# Reading a nanobody interface on CTN_0877, edit by edit

The target is the putative regulatory protein CTN_0877 from Thermotoga neapolitana: MYGLINIGFGNVIAGDRVIAIVNPESSPLKRMKDEAKIEGKLIDATYGRKTRSIIITDSNHIILSAIQPETIAQRFMENFYEIEKTLREGKK

The starting binder is a nanobody (VHH): QLQLVESGGGLVQAGGSMRLSCAASRNVAGMLPGWHRQAPGKQRELVAKIFRMVTLSADSVKGRFTISRDNTKNTVYLQMNSLKVEDTAVYYCAAIDLERYEMYWGQGTQVTVSS

Folding the sequences together gives this model.
Amino acid sequence: MYGLINIGFGNVIAGDRVIAIVNPESSPLKRMKDEAKIEGKLIDATYGRKTRSIIITDSNHIILSAIQPETIAQRFMENFYEIEKTLREGKK
Amino acid sequence: QLQLVESGGGLVQAGGSMRLSCAASRNVAGMLPGWHRQAPGKQRELVAKIFRMVTLSADSVKGRFTISRDNTKNTVYLQMNSLKVEDTAVYYCAAIDLERYEMYWGQGTQVTVSS
């Protein structure tokens, strides 16, 4: 079961569309941004703050967030918390 | 039905590295694979999990262990670096089928870290 992921400044994204969450310093950020912008697939949710995460969707949208990648990853995985808890416990 | 078989465990010196493999009997894309471990006298604990290309690791192994997957081989990996004696445990591969609400476990592989 997938929910919405808070990516900062009151913005949320659909968790079931997320493929990857990457650190800009480990990726060619400028090239990715330019290509997405030309195709109309760039979503800037940083509100002018430093980009800390690049979120890649299954529709090849690039979403920029000022929230750190590990924080967004943890929020993404929280979508599975109830299922994991139920299956791990087995009887509740 | 899904079968999971772990391999790659054994004896390693502290500070060393080891890679565990988990072979799945069928495609696990769309599932939530993970690694768990159980040290003697302790409860089984989550080590790392992966969905698509998003990963999350337990605080105790963060920065040292990396989970990954190769969907063409139906295999999930755990790369363990900078191993410590407290990493000694039986390591279990698990996978959650999110569509059928089912959880599958491997039989486990022993990892022993000597000082």

The target site combines a short strand, I19 to I21, with the residues just before it, the chain's N-terminus and a helical face running from E70 to R88. Much of it is hydrophobic, with charged residues such as E84 alongside. The starting binder's CDR2 spans the strand and the helix, CDR1 sits by target F80 and E84, and CDR3 covers the later helical turns. Numbering is sequential along each chain and follows no antibody scheme, and all edits are to the binder.

Every structure and outcome here is a computed prediction, plausible but untested by experiment. Each design is compared with the reference, the best design up to that point.

## F to L at position 51

What happens if CDR2 takes F to L at position 51? The design ranks better and becomes the reference. The phenylalanine rests against target Y2, F76 and F80; leucine keeps these neighbours and adds M77. Elsewhere, binder R52, L56 and M103 gain contacts while L32 and L98 lose some. The smaller, more flexible side chain may settle more easily among the target's aromatic rings.

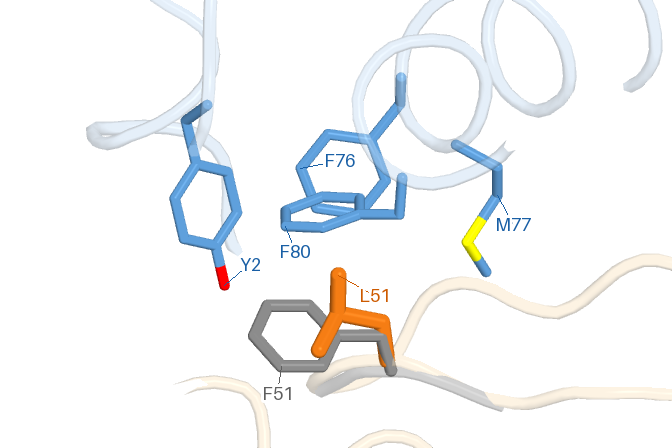
F to L at position 51, with the old side chain in gray, the new one in orange, and target Y2, F76, M77 and F80 in blue. The close-ups each come from a single predicted structure, whose polar contacts are dashed; the discussion ignores those that don't recur across predictions.

## L to S at position 32 and L to V at position 56

How does the binder fare with L to S at position 32 and L to V at position 56? It ranks far worse, and both leucines stay. In the reference, L32 touches target E84, and L56 lies along target A73, Q74 and M77. The variant has no reliable predicted placement. Shorter side chains may cover the helix less well, but neither edit can be blamed alone.

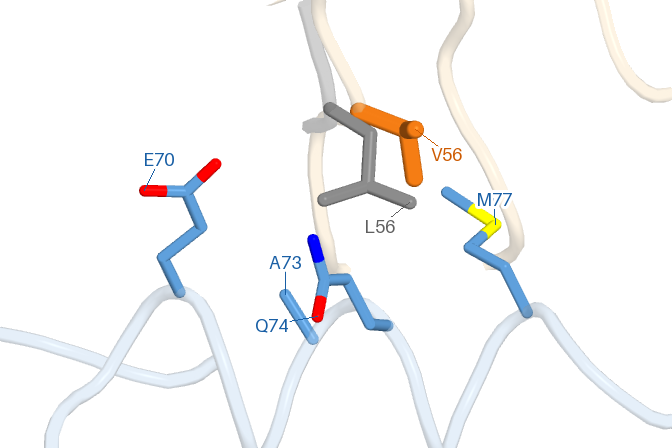
L to V at position 56, overlaid on the reference pose beside target E70, A73, Q74 and M77.

## K to Y at position 49 and L to I at position 51

What follows from K to Y at position 49 with L to I at position 51? This pair ranks far worse and is dropped. Tyrosine touches target F80 and E84 but cannot make the lysine's salt bridge to E84. Isoleucine keeps target Y2 and F80 while losing F76 and M77. The binder also shifts, breaking the backbone hydrogen bond from its M53 to target I19. Either edit, or both, could be responsible.

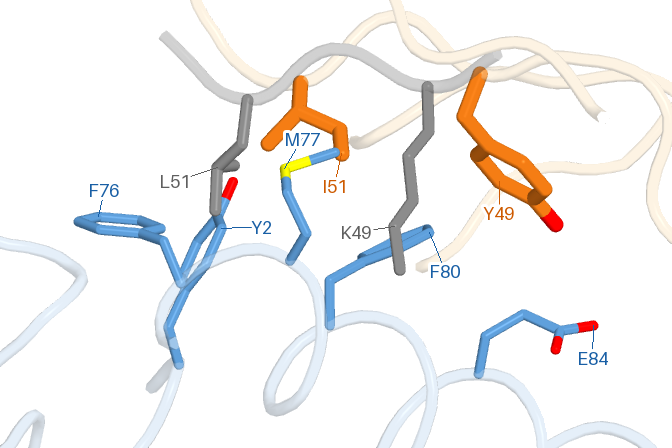
K to Y at position 49 and L to I at position 51, with target Y2, F76, M77, F80 and E84.

## K to N at position 49

And K to N at position 49, by itself? The result ranks far worse, so lysine remains. K49 lies against target M77 and pairs its positive charge with target E84. Asparagine is shorter and neutral, and probably does neither job well, though the model cannot place this variant with confidence.

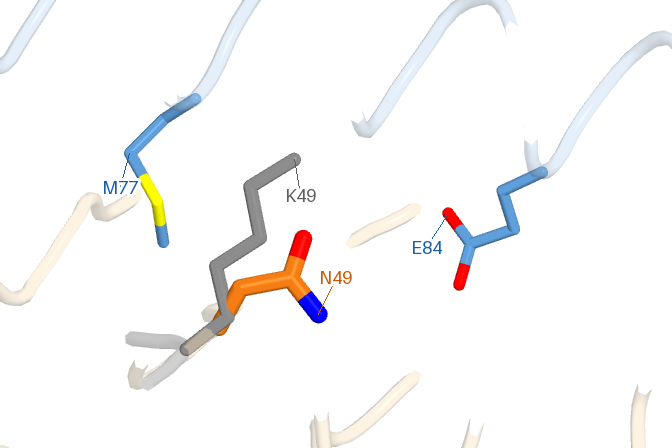
K to N at position 49, beside target M77 and E84.

## M to Y at position 53

What does M to Y at position 53 do? The design ranks far worse and is set aside. Binder M53 nestles against target I19 and A20, and its backbone hydrogen-bonds to that of I19. Such pairing needs a close approach, which a rigid ring might obstruct, but there is no dependable pose to confirm this.

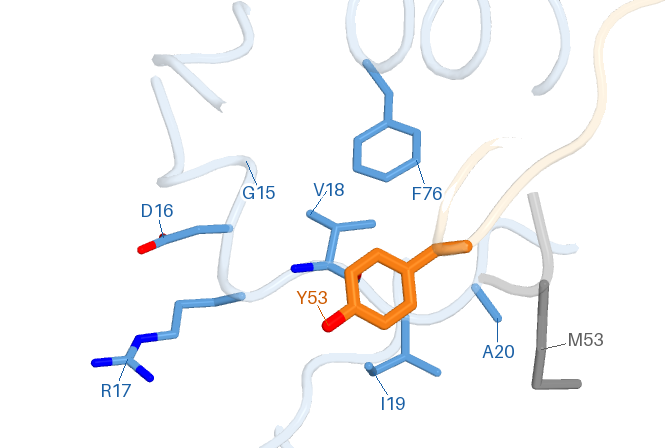
M to Y at position 53, overlaid on the reference pose near target G15 to A20 and F76.

## L to M at position 98

How does CDR3 respond to L to M at position 98? This edit ranks far worse, leaving the reference unchanged. The leucine touches target F80, while the variant's placement is uncertain. Leucine's branched shape may matter, but the contacts do not explain so large a fall from so mild a swap.

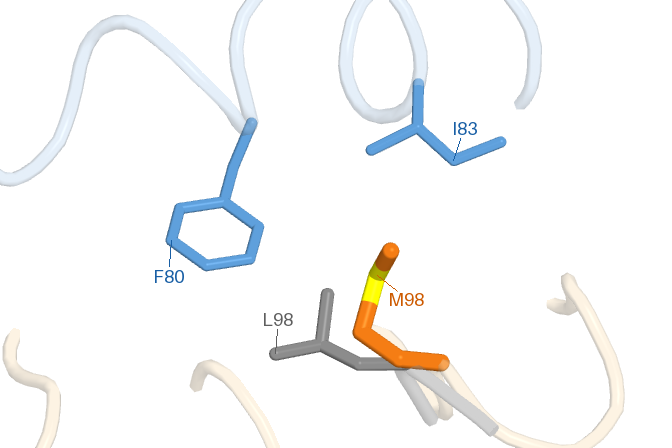
L to M at position 98, overlaid on the reference pose beside target F80 and I83.

## V to I at position 54 and Y to R at position 101

Where does V to I at position 54, together with Y to R at position 101, land? It ranks better, and both edits enter the reference. Isoleucine keeps valine's contacts with target A20, I21, A73 and F76, gives up M77, and reaches V18 and I19. Arginine touches target I83, as tyrosine does, and binder L56 loses target A73. Fuller packing against the strand is a plausible cause, although the edits are not tested separately.

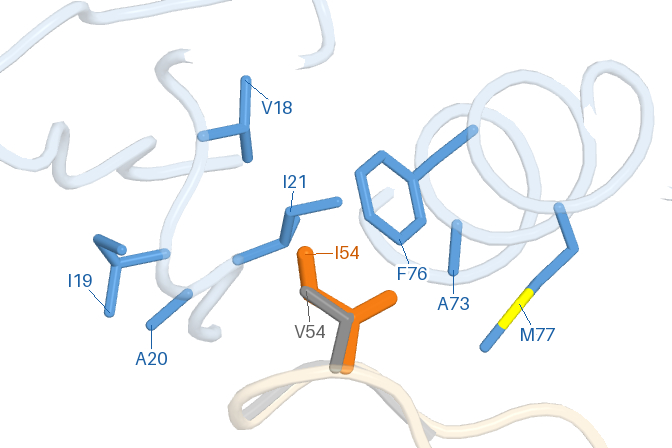
V to I at position 54, among target V18 to I21, A73, F76 and M77.

## L to I at position 32

What comes of L to I at position 32 in CDR1? The design ranks about the same, and the reference keeps leucine. The side chain exchanges target M77 and E84 for F80. Binder R52 gains a hydrogen bond to the backbone of target G15, while binder I96 loses target L87. These gains and losses may roughly cancel.

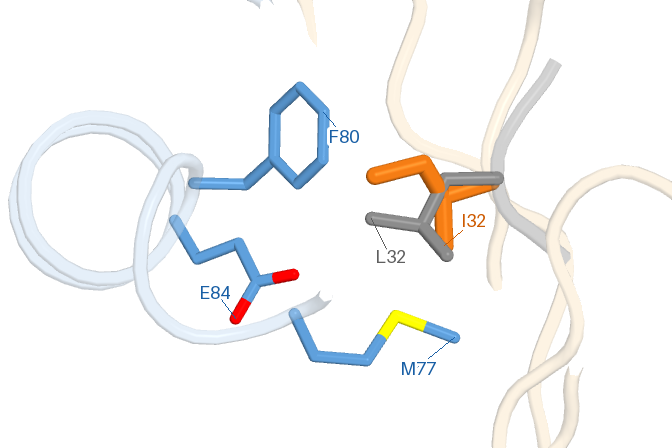
L to I at position 32, near target M77, F80 and E84.

## P to L at position 33

What about its neighbour, with P to L at position 33? This one ranks better and is the new reference. Neither side chain makes a consistent contact with the target, and the only contact change is that binder L51 loses target M77, so the contacts do not explain the gain. Replacing proline frees the backbone, which might help the nanobody's own fold or the setting of CDR1.

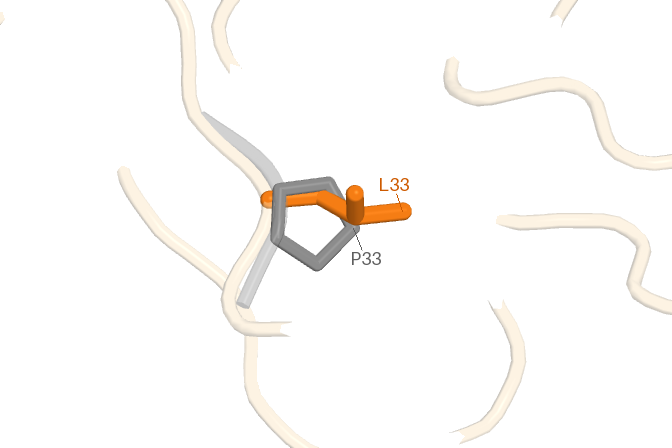
P to L at position 33, with no target residue near enough to draw.

## T to Y at position 55

How does T to Y at position 55 compare? It ranks level with the reference and is not kept. Both side chains only graze target A73 and M77, though binder L56 regains A73. The larger ring apparently finds little extra target surface to cover.

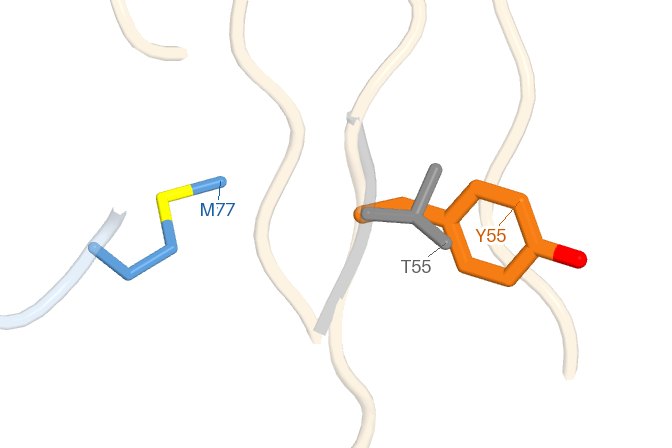
T to Y at position 55, near target M77.

## K to D at position 49

What is the effect of K to D at position 49? The design ranks worse, and lysine is retained. Aspartate still touches target M77, but it replaces the salt bridge with a negative charge close to target E84. Binder L32 loses E84 too. A missing salt bridge fits every replacement tried here, although charge alone does not explain why aspartate costs less than neutral asparagine does in an earlier reference.

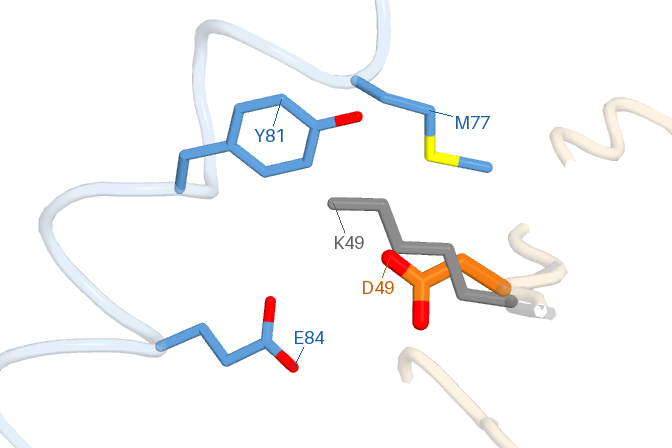
K to D at position 49, with target M77, Y81 and E84.

## R to A at position 52 and I to A at position 96

What if R to A at position 52 accompanies I to A at position 96? Together they rank far worse, and neither is carried forward. Binder R52 touches target Y2, D16 and I19 and hydrogen-bonds to the backbone of D16 and V18. Binder I96 meets target E84 and L87. Alanines would probably give up much of this, but the variant has no trustworthy pose, and each edit's share is unknown.

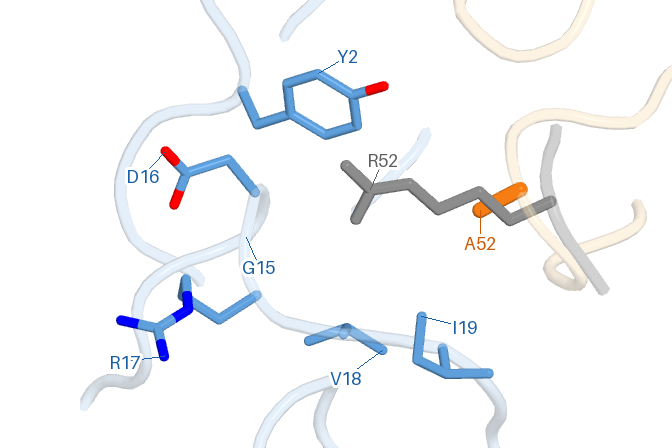
R to A at position 52, beside target Y2 and G15 to I19.

## L to G at position 98

Where does L to G at position 98 leave the design? It ranks worse, so the reference stands. Leucine here contacts target M1, F80 and I83, which glycine hardly reaches. Binder L32, L51 and L56 pick up other contacts, but L32 and K49 both lose target E84, salt bridge included. Taken with the methionine result, this suggests that leucine's particular shape helps seat the binder.

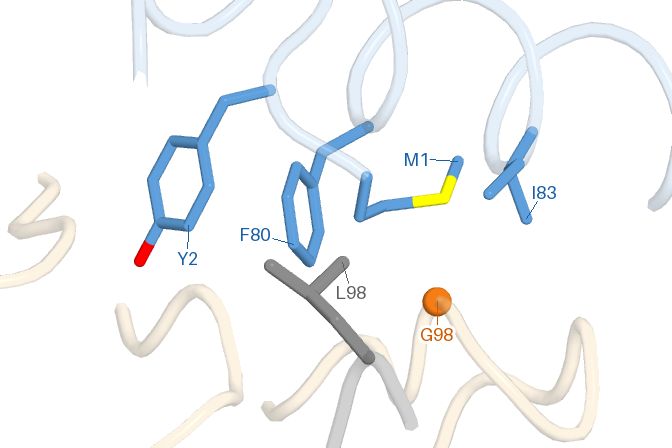
L to G at position 98, with target M1, Y2, F80 and I83.

## L to M at position 56

What does L to M at position 56 bring? The ranking is essentially unchanged, and leucine stays. Either side chain lies against target Q74 and M77, suggesting that both can cover this patch. The reference's salt bridge from binder framework K62 to target E70 disappears without evident cost, so it may be dispensable.

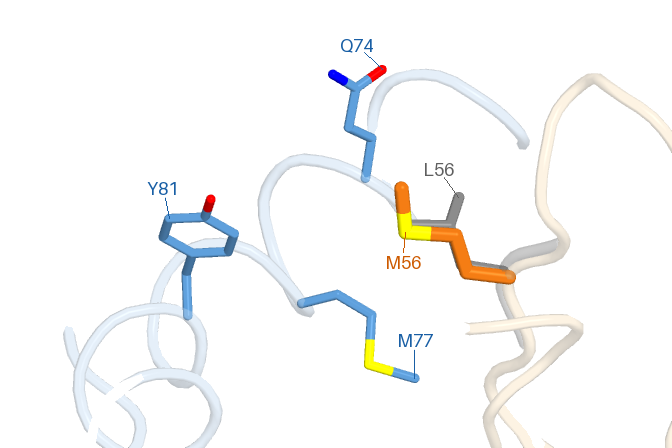
L to M at position 56, beside target Q74, M77 and Y81.

## M to F at position 103

How does M to F at position 103 turn out? It ranks on a par with the reference and is not adopted. Phenylalanine keeps target L87 and R88 and extends to K91. Binder L32 trades target M77 for F80, binder R101 takes over target L87 from I96, and binder D59 comes near the like charge of target E70. The added reach may be offset by these rearrangements.

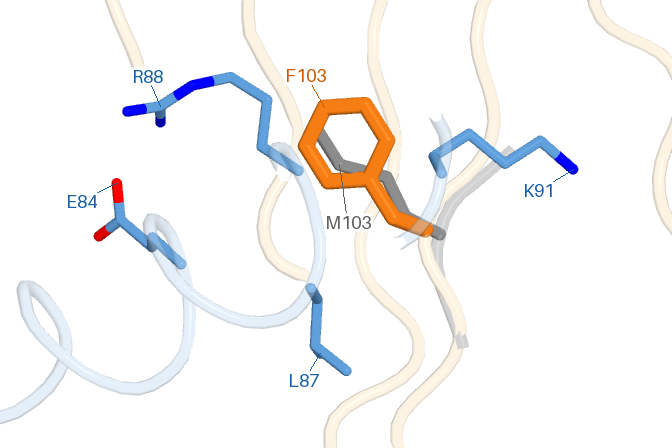
M to F at position 103, near target E84, L87, R88 and K91.

## I to G at position 54

What happens with I to G at position 54? The design ranks far worse, and isoleucine remains. I54 bridges target V18 to I21 on one side and the helix residues A73 and F76 on the other. Glycine would presumably leave this hydrophobic space empty, though the model gives no firm placement for the variant.

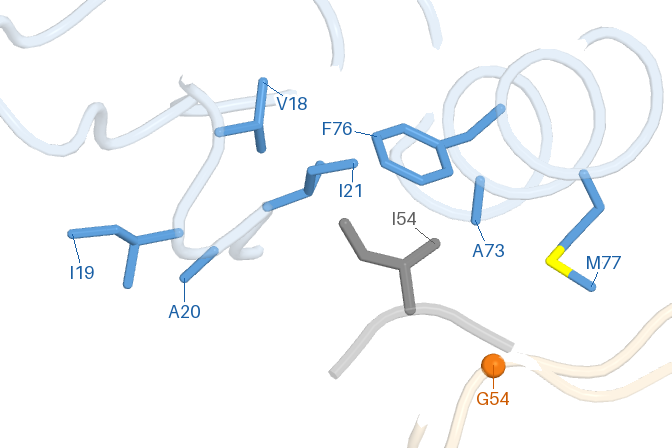
I to G at position 54, among target V18 to I21, A73, F76 and M77.

## T to S at position 55

And what of T to S at position 55? It ranks about the same, so threonine is kept. Serine, like threonine, just brushes target A73 and M77, and binder L56 again picks up A73. With a larger and a smaller replacement both tolerated, this side chain seems to contribute little to the interface.

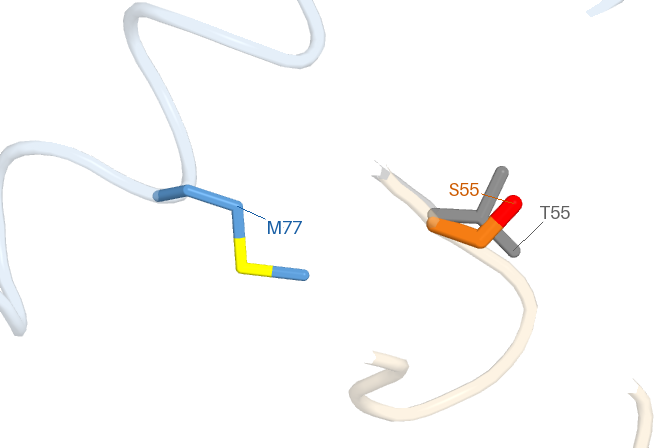
T to S at position 55, near target M77.

## R to Y at position 52 and M to V at position 53

How do R to Y at position 52 and M to V at position 53 fare together? They rank far worse and are discarded. Tyrosine touches and hydrogen-bonds to target Y2, but lacks arginine's bonds to the backbone of D16 and V18. Valine keeps target A20 and loses I19, including the backbone pairing. Binder L56, K62 and L98 also shed contacts. The loop appears to lose its hold on the strand, through either edit or both.

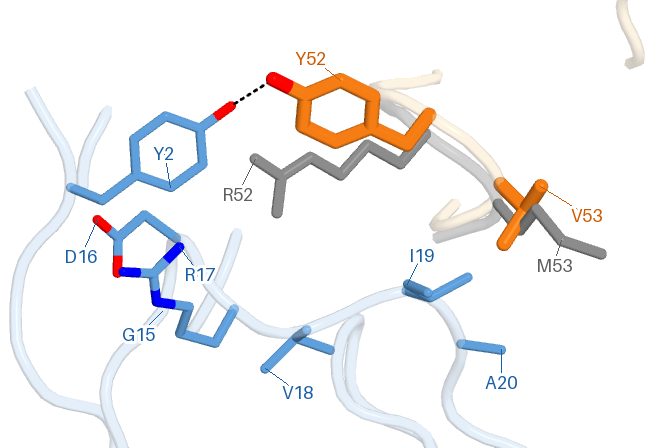
R to Y at position 52 and M to V at position 53, with target Y2 and G15 to A20.

## L to F at position 51 and R to K at position 101

What results from L to F at position 51 with R to K at position 101? The design ranks far worse, and the reference holds. Phenylalanine keeps target F76 and F80 but loses Y2, as does binder R52. Binder L98 loses target M1, while L32 and I54 gain helix contacts. Lysine touches target I83 just as arginine does. The earlier single edit at position 51 points to phenylalanine as a likely cause, without clearing lysine.

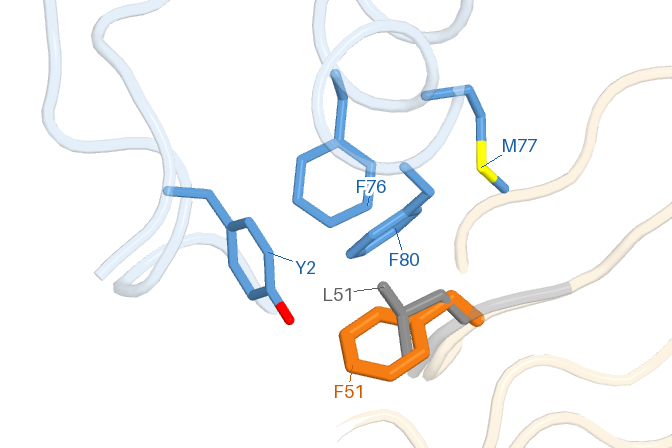
L to F at position 51, beside target Y2, F76, M77 and F80.

## What this target wants from a binder

The best design overall carries P to L at position 33, F to L at position 51, V to I at position 54 and Y to R at position 101. It ranks far better than the start, and its interface is predicted with confidence.

Its sequence is: QLQLVESGGGLVQAGGSMRLSCAASRNVAGMLLGWHRQAPGKQRELVAKILRMITLSADSVKGRFTISRDNTKNTVYLQMNSLKVEDTAVYYCAAIDLERREMYWGQGTQVTVSS

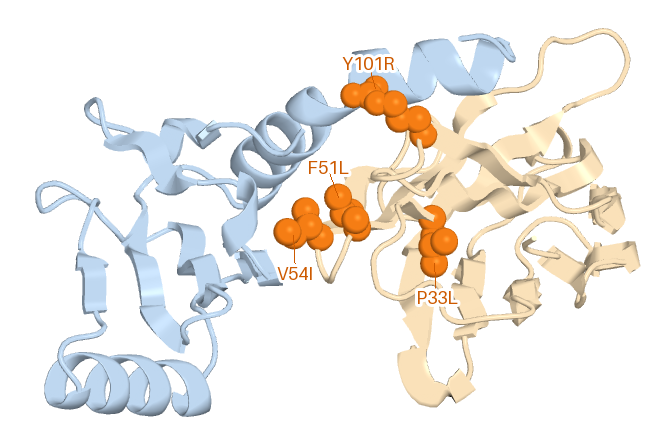
The whole final complex, with the target in pale blue, the binder in pale orange and the side chains that differ from the start as orange spheres.

The predictions favor an interface carried by CDR2. They prefer leucine to phenylalanine at position 51, against target Y2, F76 and F80, and a branched hydrophobic residue such as isoleucine at position 54, between strand and helix. They also favor keeping the polar anchors: binder K49 paired with target E84, binder R52 bonded to the backbone of target D16 and V18, and binder M53 paired backbone to backbone with target I19.

Outside CDR2, they favor leucine at position 98, against target M1, F80 and I83, and leucine over proline at position 33, despite its lack of steady contact. Binder L32, L56, I96, R101 and M103 cover more of the helix. There is room for isoleucine at 32, methionine at 56, phenylalanine at 103, and serine or tyrosine at 55, none with a clear gain.

For predicted binding, the things to avoid are removing the positive charge at 49, placing an aromatic ring at 51 or 53, disturbing the hydrogen bonds of 52 and 53, and stripping the side chain from 54 or 98, where at 98 even methionine is a poor substitute.